# Side-chain choices in a minibinder against a Streptomyces hydrolase

The target is an alpha/beta fold hydrolase from Streptomyces.

Target sequence: MSTSDWVPEIFEIRRISTNKTNLSVAVGGSGPVLVLLHGWPQTSRAWARVMPDLAERHTVVVPDLRGTGASDRPEAGYTKTNQARDMQGILKELDLPGPVAVAGHDIGAMVALAWAAAYPDDIARLILVDALCQGWVWRRR

Starting binder sequence: SDFDEARRKAEEAAKKITEAKKNFSEKEADKKIQKLLDDFIAATDNLTLTKDQLMDIIHILLFALLS

Backbone model:
């Protein structure tokens, strides 16, 4: 059983039922919404060291992507666009209005890119970092 | 070490990103920030880092980008 002892003090773990799965999501802070998407083989814990500072000026949302960490591991639904729908469902269940900033690393960058491409009105700012940190994208809407 | 060099360069880039956000319009700052990121990559692409070290670098730059 995963615990919440790893999360920074102002964060809480929520379990969100959406898009035919259940996702574990760390949420904390206040202000414009920022979503942080981890890569492979990491989990939301990859962001732990920056979450407190970012939460001073953002409502920070840090999910375990489907199939990772404490989130469910359904047998299907792992396209990047479907995982972007997971993100939409999380924000809806948390009643967090868009548009949002999203930062993604590795696989999370692929999800973030798919999200911005399929649902551009959801995204105010897109930050993409490839797996080896050899490419960064900084884009506003 | 490669990590020490990468971290130093990331900290330099982060400082300049922060300064660009203070000193320029959003449009001009965004252009400068993308160039700072491109220059950081060019300056560090020959360095070998572990996954944890890459995450440390990402955290430095991400904080500056989003602060």

All structures and binding outcomes here are computed predictions, with no measurements behind them.

## Where helices 2 and 3 meet the target

The first variant, Ile41→Ala in the binder's helix 2, is predicted to strengthen binding. Isoleucine rests against target Gln134 and Trp136, while alanine touches only Gln134, and binder Met55 now reaches target Trp47. A smaller side chain may let the helices settle more comfortably. This variant becomes the baseline, the best design so far, on which further changes are made and judged.

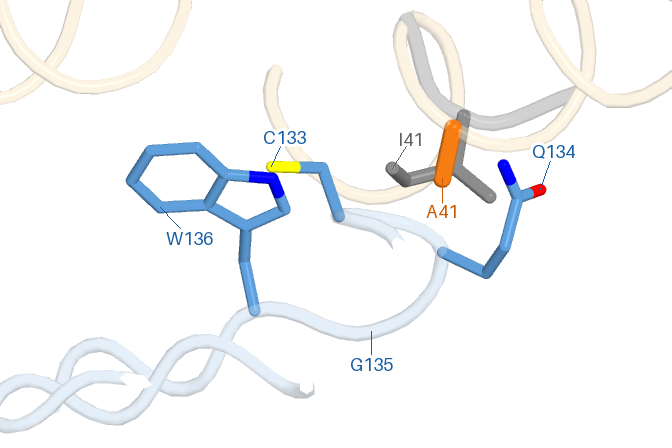
Ile41→Ala, with the old side chain in gray, the new one in orange and target residues, including Gln134 and Trp136, in blue. Throughout, dashed lines are the polar contacts of just the one model drawn; the description keeps to bonds found in a majority of the models.

Together, Glu26→Val, Leu54→His and Leu66→Phe are predicted to strengthen binding greatly, and all three carry forward. On helix 3, Phe66 keeps target Leu34 and Ile127, leaves target Leu54 and adds His58, Ala101, Arg125 and Trp138. Binder His54 retains target Leu132 and Cys133, while Val26 gives up a salt bridge to target Arg140. The ring's wider reach may help, but its effect is not isolated.

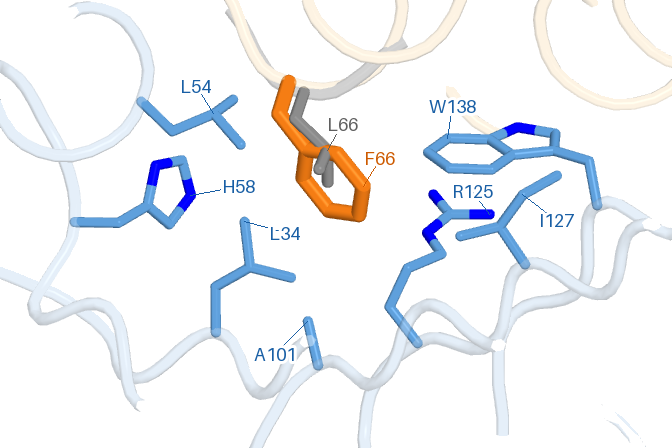
Leu66→Phe among target Leu34, Leu54, His58, Ile127 and Trp138.

Next come Val26→Glu, Leu62→Val and Phe63→Leu, which strengthen predicted binding and give a new baseline. Glu26 forms a salt bridge with target Arg125, while Val62 largely withdraws from target Trp47, Leu54 and Ala103. Where Phe63 meets only target Asp53, Leu63 also reaches Val50 and Leu54 on that target helix, plausibly better company for a nonpolar side chain.

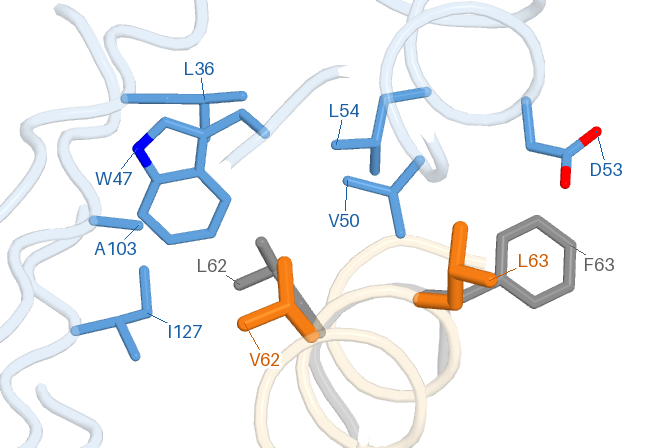
Leu62→Val and Phe63→Leu beside target Trp47, Val50, Asp53 and Leu54.

With Ala41→Pro, Lys51→Pro and Met55→Leu, binding is predicted to weaken sharply, so the baseline stays. Pro41 still touches target Gln134, but Pro51 loses target Pro41 and Gln42, and Leu55 keeps target Ala46 without Gln42 or His105. Proline lacks a backbone amide hydrogen, so it may also disturb the binder's helices.

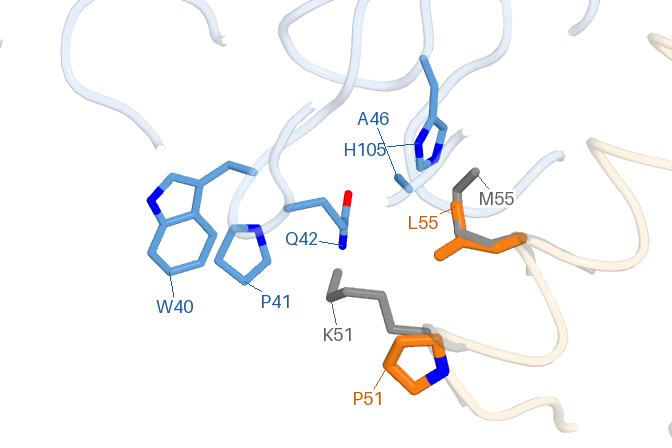
Met55→Leu and Lys51→Pro near target Pro41, Gln42, Ala46 and His105.

## Helix 2 along the tryptophan strand

Asp38→His alone is predicted to weaken binding. Aspartate only grazes target Trp136, and histidine finds no lasting partner. Elsewhere, binder Gln34 loses its hydrogen bond to the Trp136 backbone, and Phe66 leaves target Arg125. The cost therefore seems indirect, as the contacts of position 38 itself explain little.

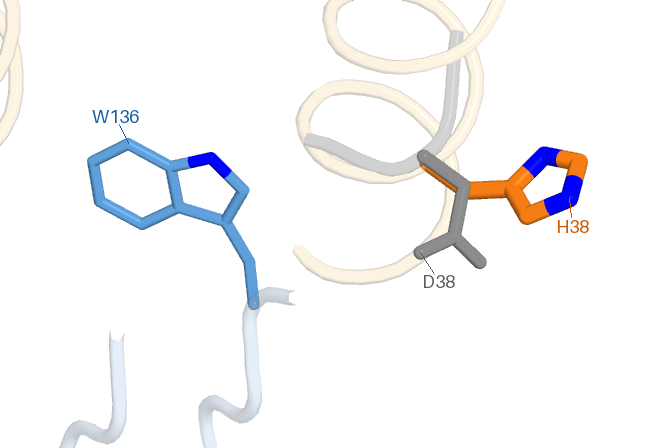
Asp38→His next to target Trp136.

Combining Lys27→Tyr, Ile33→Leu and Ser67→Glu is predicted to weaken binding greatly. Tyr27 loses a faint contact with target Arg140, and Leu33 lies against target Trp138 as isoleucine does. At the binder's tip, Glu67 loses a backbone hydrogen bond to target Arg57 and forms no salt bridge in return. These modest shifts do not fully explain so large a drop.

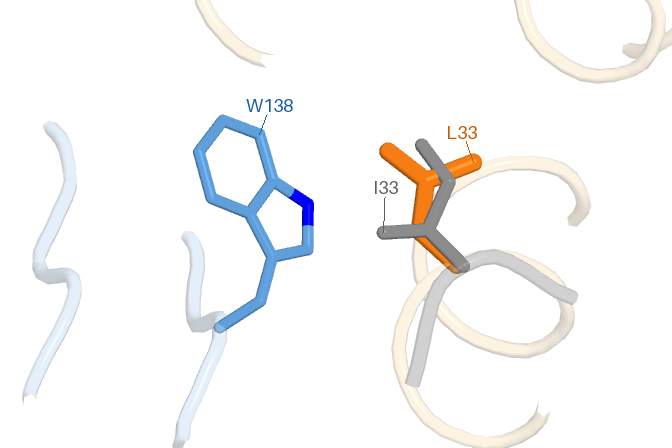
Ile33→Leu against target Trp138.

Leu37→Tyr, Asp38→Thr and Lys51→Met together weaken predicted binding severely. Tyr37 touches target Trp138 as well as Trp136, and Met51 trades target Pro41 for His105. However, binder Ala41 and Ile58 lose target Gln134 and Cys133, respectively. As with His38, the bond from binder Gln34 to the Trp136 backbone disappears, hinting that Asp38 helps preserve the alignment along this strand.

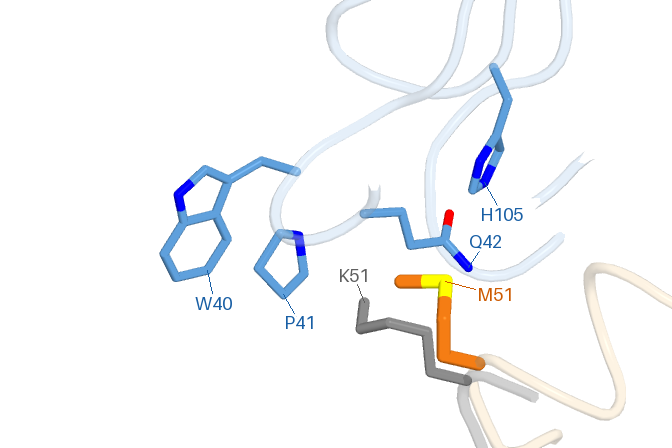
Lys51→Met near target Pro41, Gln42 and His105.

## The nonpolar face of helix 3

The single change Leu63→Ile is predicted to weaken binding. Isoleucine keeps target Val50 and Asp53 but misses target Leu54, which binder Val62 picks up, and binder Lys51 loses target Gln42. The two side chains are isomers, so shape is the likely cause: branching next to the backbone seems to fit less well here.

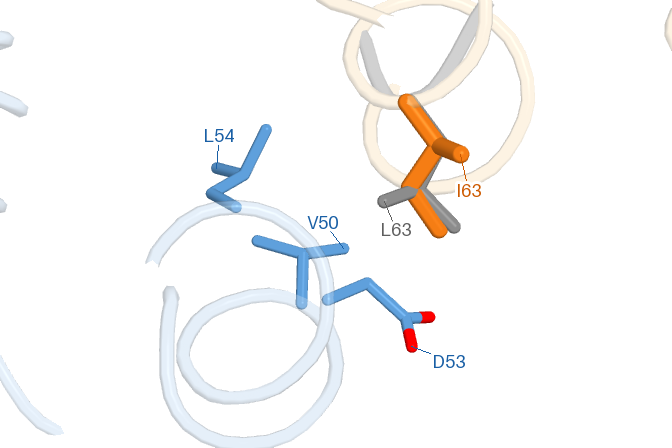
Leu63→Ile facing target Val50, Asp53 and Leu54.

For Asp38→Asn, Met55→Gln and Leu63→Phe, the prediction is much weaker binding. The binder cannot be placed reliably, so its new contacts are unknown. Possible causes include a polar amide where methionine meets target Gln42, Ala46 and His105, and the loss of leucine's fit at position 63.

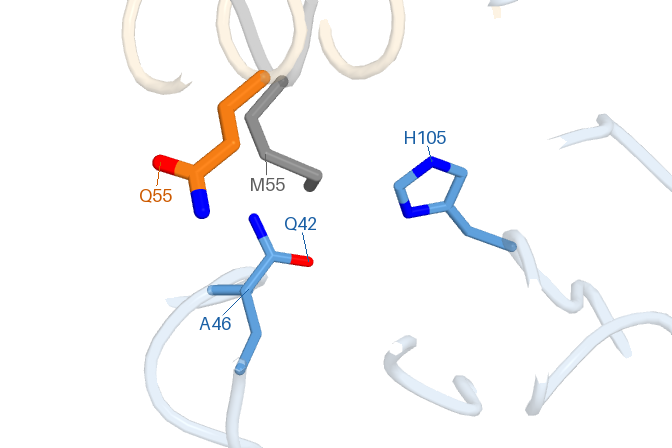
Met55→Gln near target Gln42, Ala46 and His105, with the variant overlaid on the baseline's pose.

A variant carrying Asp45→Tyr, Ile58→Gly and Leu65→Lys is predicted to weaken binding drastically. Ile58 fills the space among target Trp47, His105, Val129 and Cys133, which glycine leaves nearly empty. Lys65 gives up packing against target Trp138 and puts a positive charge near target Arg125, while Tyr45 merely brushes target Leu132. A cavity and charge repulsion probably outweigh the gains elsewhere, such as a salt bridge from binder Lys51 to target Asp106.

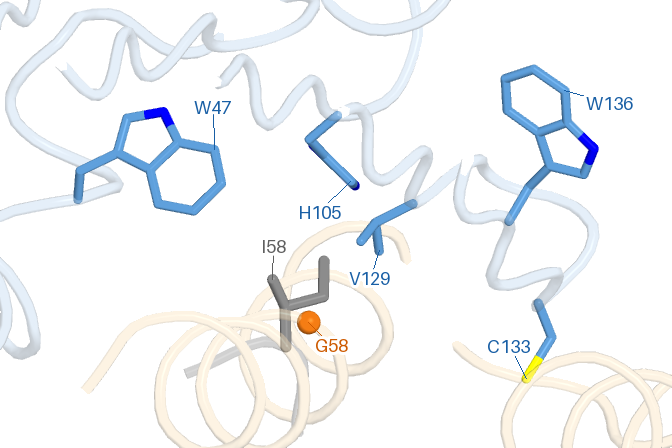
Ile58→Gly among target Trp47, His105, Val129 and Cys133.

## The polar rim

Glu26→His, Lys27→Asp and Phe40→Ile are jointly predicted to weaken binding. His26 loses the salt bridge to target Arg125, although Asp27 gains one to target Arg140. Ile40 loses faint contacts with target Cys133 and Trp136, and binder His54 exchanges its packing for a hydrogen bond to target Asp130. The new polar links apparently do not repay the losses.

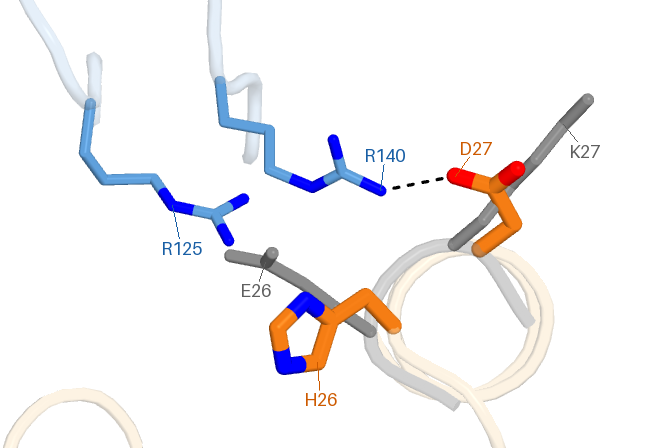
Glu26→His and Lys27→Asp beside target Arg125 and Arg140.

Making Ala41→Ser, Asp45→Lys and His54→Asn leaves predicted binding about the same, and the baseline stands. Ser41 hydrogen-bonds to the backbone of target Gln134, and Lys45 makes a backbone hydrogen bond with that residue, which Asp45 only grazes. Asn54 keeps target Cys133 but loses Leu132. Gains and losses may cancel.

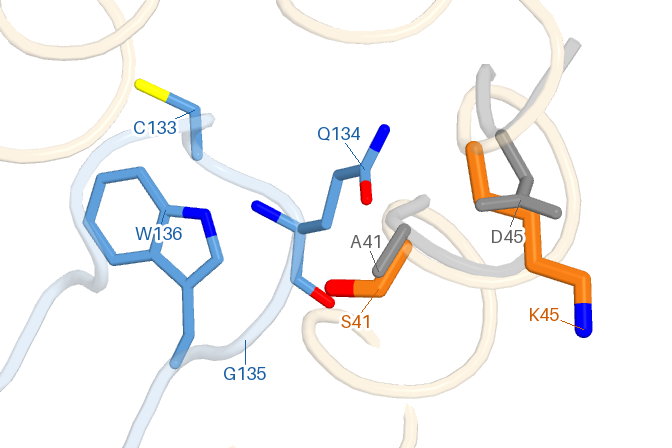
Ala41→Ser and Asp45→Lys near target Cys133, Gln134 and Trp136.

## Helix 3 and the binder's tip

The set Asp45→Lys, Phe66→Leu and Ser67→Ile is predicted to strengthen binding and becomes the baseline. Lys45 again bonds to target Gln134. Leu66 retains only target Leu34 and Leu54 from the ring's broad footprint, while Ile67 keeps the backbone hydrogen bond to target Arg57 and adds packing against it and target Leu54. Binder Val62 also settles against target Trp47, so the overall fit may matter more than one residue's reach.

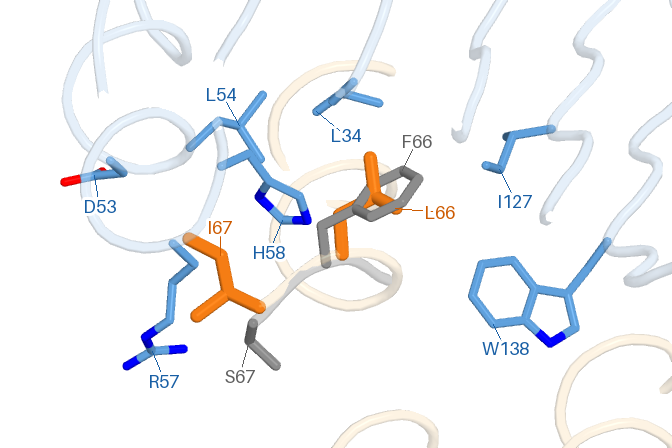
Phe66→Leu and Ser67→Ile near target Leu34, Leu54 and Arg57.

Under Asp56→Leu, Leu65→Ile and Leu66→Phe, predicted binding weakens greatly. Leu56 touches target Arg49 but cannot replace aspartate's salt bridge, and Ile65 shifts from target Trp138 to Ile127. Phe66 again spreads out at the expense of target Leu54. Since earlier baselines accommodate that ring, the other two changes are likelier causes, though neither is tested alone.

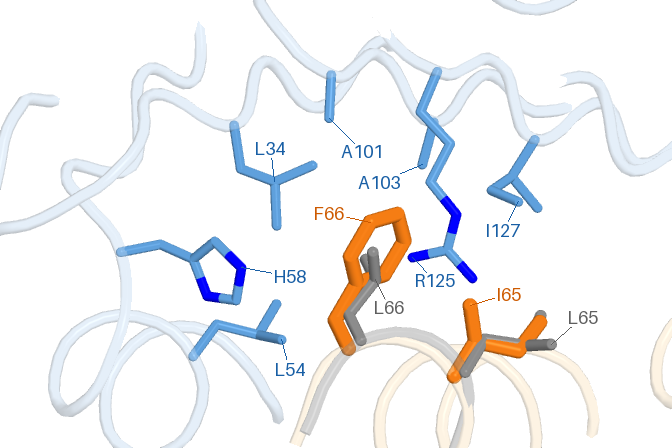
Leu66→Phe and Leu65→Ile among target Leu34, Leu54, His58 and Ile127.

By itself, Ile67→Thr leaves predicted binding essentially unchanged, so isoleucine stays. Threonine loses the packing against target Leu54 and Arg57 but preserves the backbone hydrogen bond to Arg57, and binder Leu66 gains target Trp138. Side-chain packing at the tip thus appears dispensable.

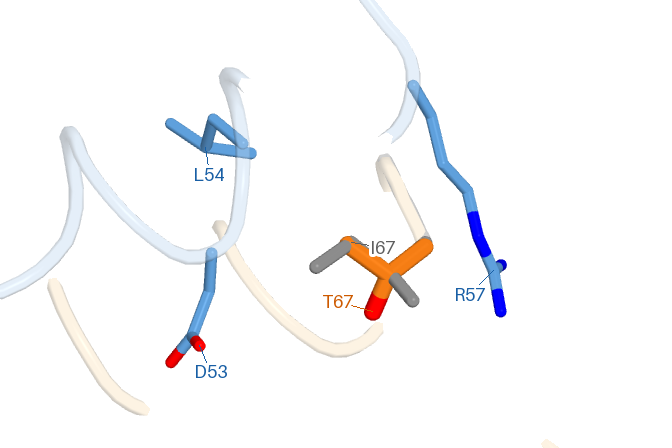
Ile67→Thr beside target Asp53, Leu54 and Arg57.

Introducing Met55→Asp, Asp56→Tyr and Leu61→Tyr is predicted to weaken binding severely. No dependable model of the complex results, leaving only the old contacts as a guide. The changes would put a charge against target Gln42 and Ala46, remove the salt bridge to target Arg49 and perhaps crowd target Trp136.

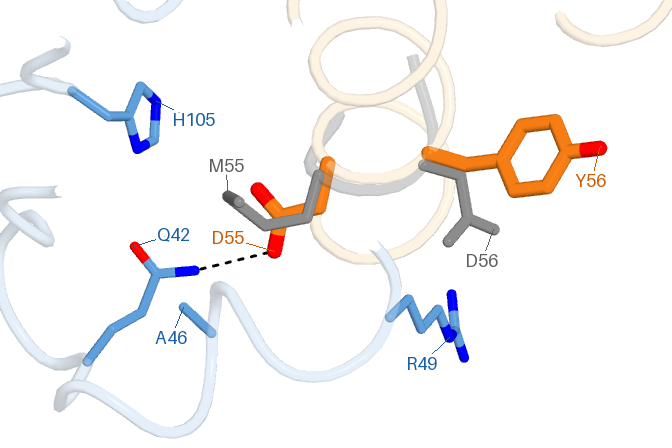
Met55→Asp and Asp56→Tyr with target Gln42, Ala46 and Arg49.

With Leu61→Tyr, Leu63→Ser and Leu65→Phe, binding is predicted to be far weaker, and the binder's placement is uncertain. In the baseline, Leu61 and Leu65 cover target Trp136 and Trp138, while Leu63 meets target Val50 and Leu54. Rings may be too bulky beside the tryptophans, and serine too small and polar for its patch.

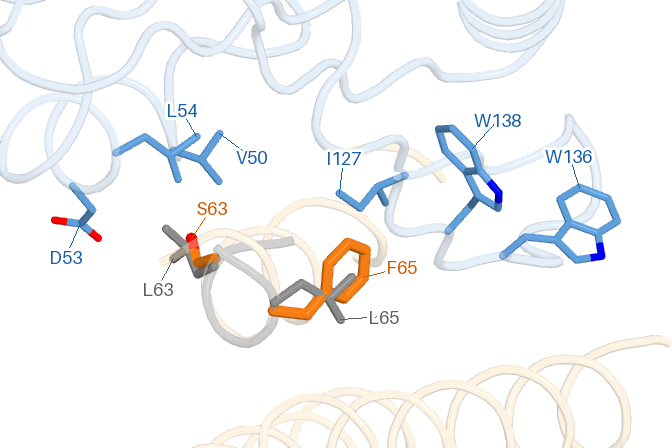
Leu65→Phe and Leu63→Ser with target Val50, Leu54, Trp136 and Trp138.

## The whole interface

The best design is the baseline formed by Asp45→Lys, Phe66→Leu and Ser67→Ile, and it is predicted to bind far more strongly than the start. Its net changes are Ile41→Ala, Asp45→Lys, Leu54→His, Leu62→Val, Phe63→Leu and Ser67→Ile.

Final binder sequence: SDFDEARRKAEEAAKKITEAKKNFSEKEADKKIQKLLDDFAAATKNLTLTKDQHMDIIHILVLALLI

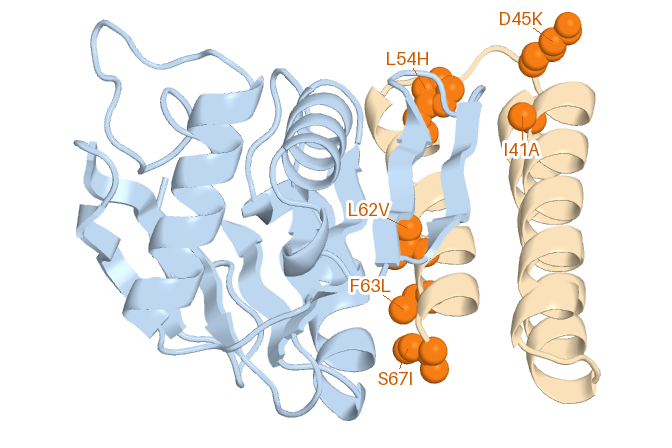
The final complex, with the target in pale blue, the binder in pale orange and side chains that differ from the start as orange spheres.

The predictions favor a largely aliphatic binding face. Binder Ile33, Leu37, Leu61 and Leu65 cover target Trp136 and Trp138, Ile58 and Val62 meet target Trp47, and Met55 lies on target Gln42 and Ala46. Binder Leu63 and Leu66 share target Leu54. Single changes support alanine over isoleucine at 41, leucine over isoleucine at 63 and aspartate over histidine at 38, while 67 accepts isoleucine or threonine.

Around that face, the favored design pairs binder Glu26 and Asp30 with target Arg125 and Arg140, and binder Asp56 with target Arg49. Binder Gln34 holds the backbone of the tryptophan strand. Mostly on the evidence of combined changes, the predictions argue against prolines in the helices, a cavity at 58, polar residues at 55 or 63, rings at 37, 61 or 65, positive charge near target Arg125, and giving up the salt bridge to target Arg49.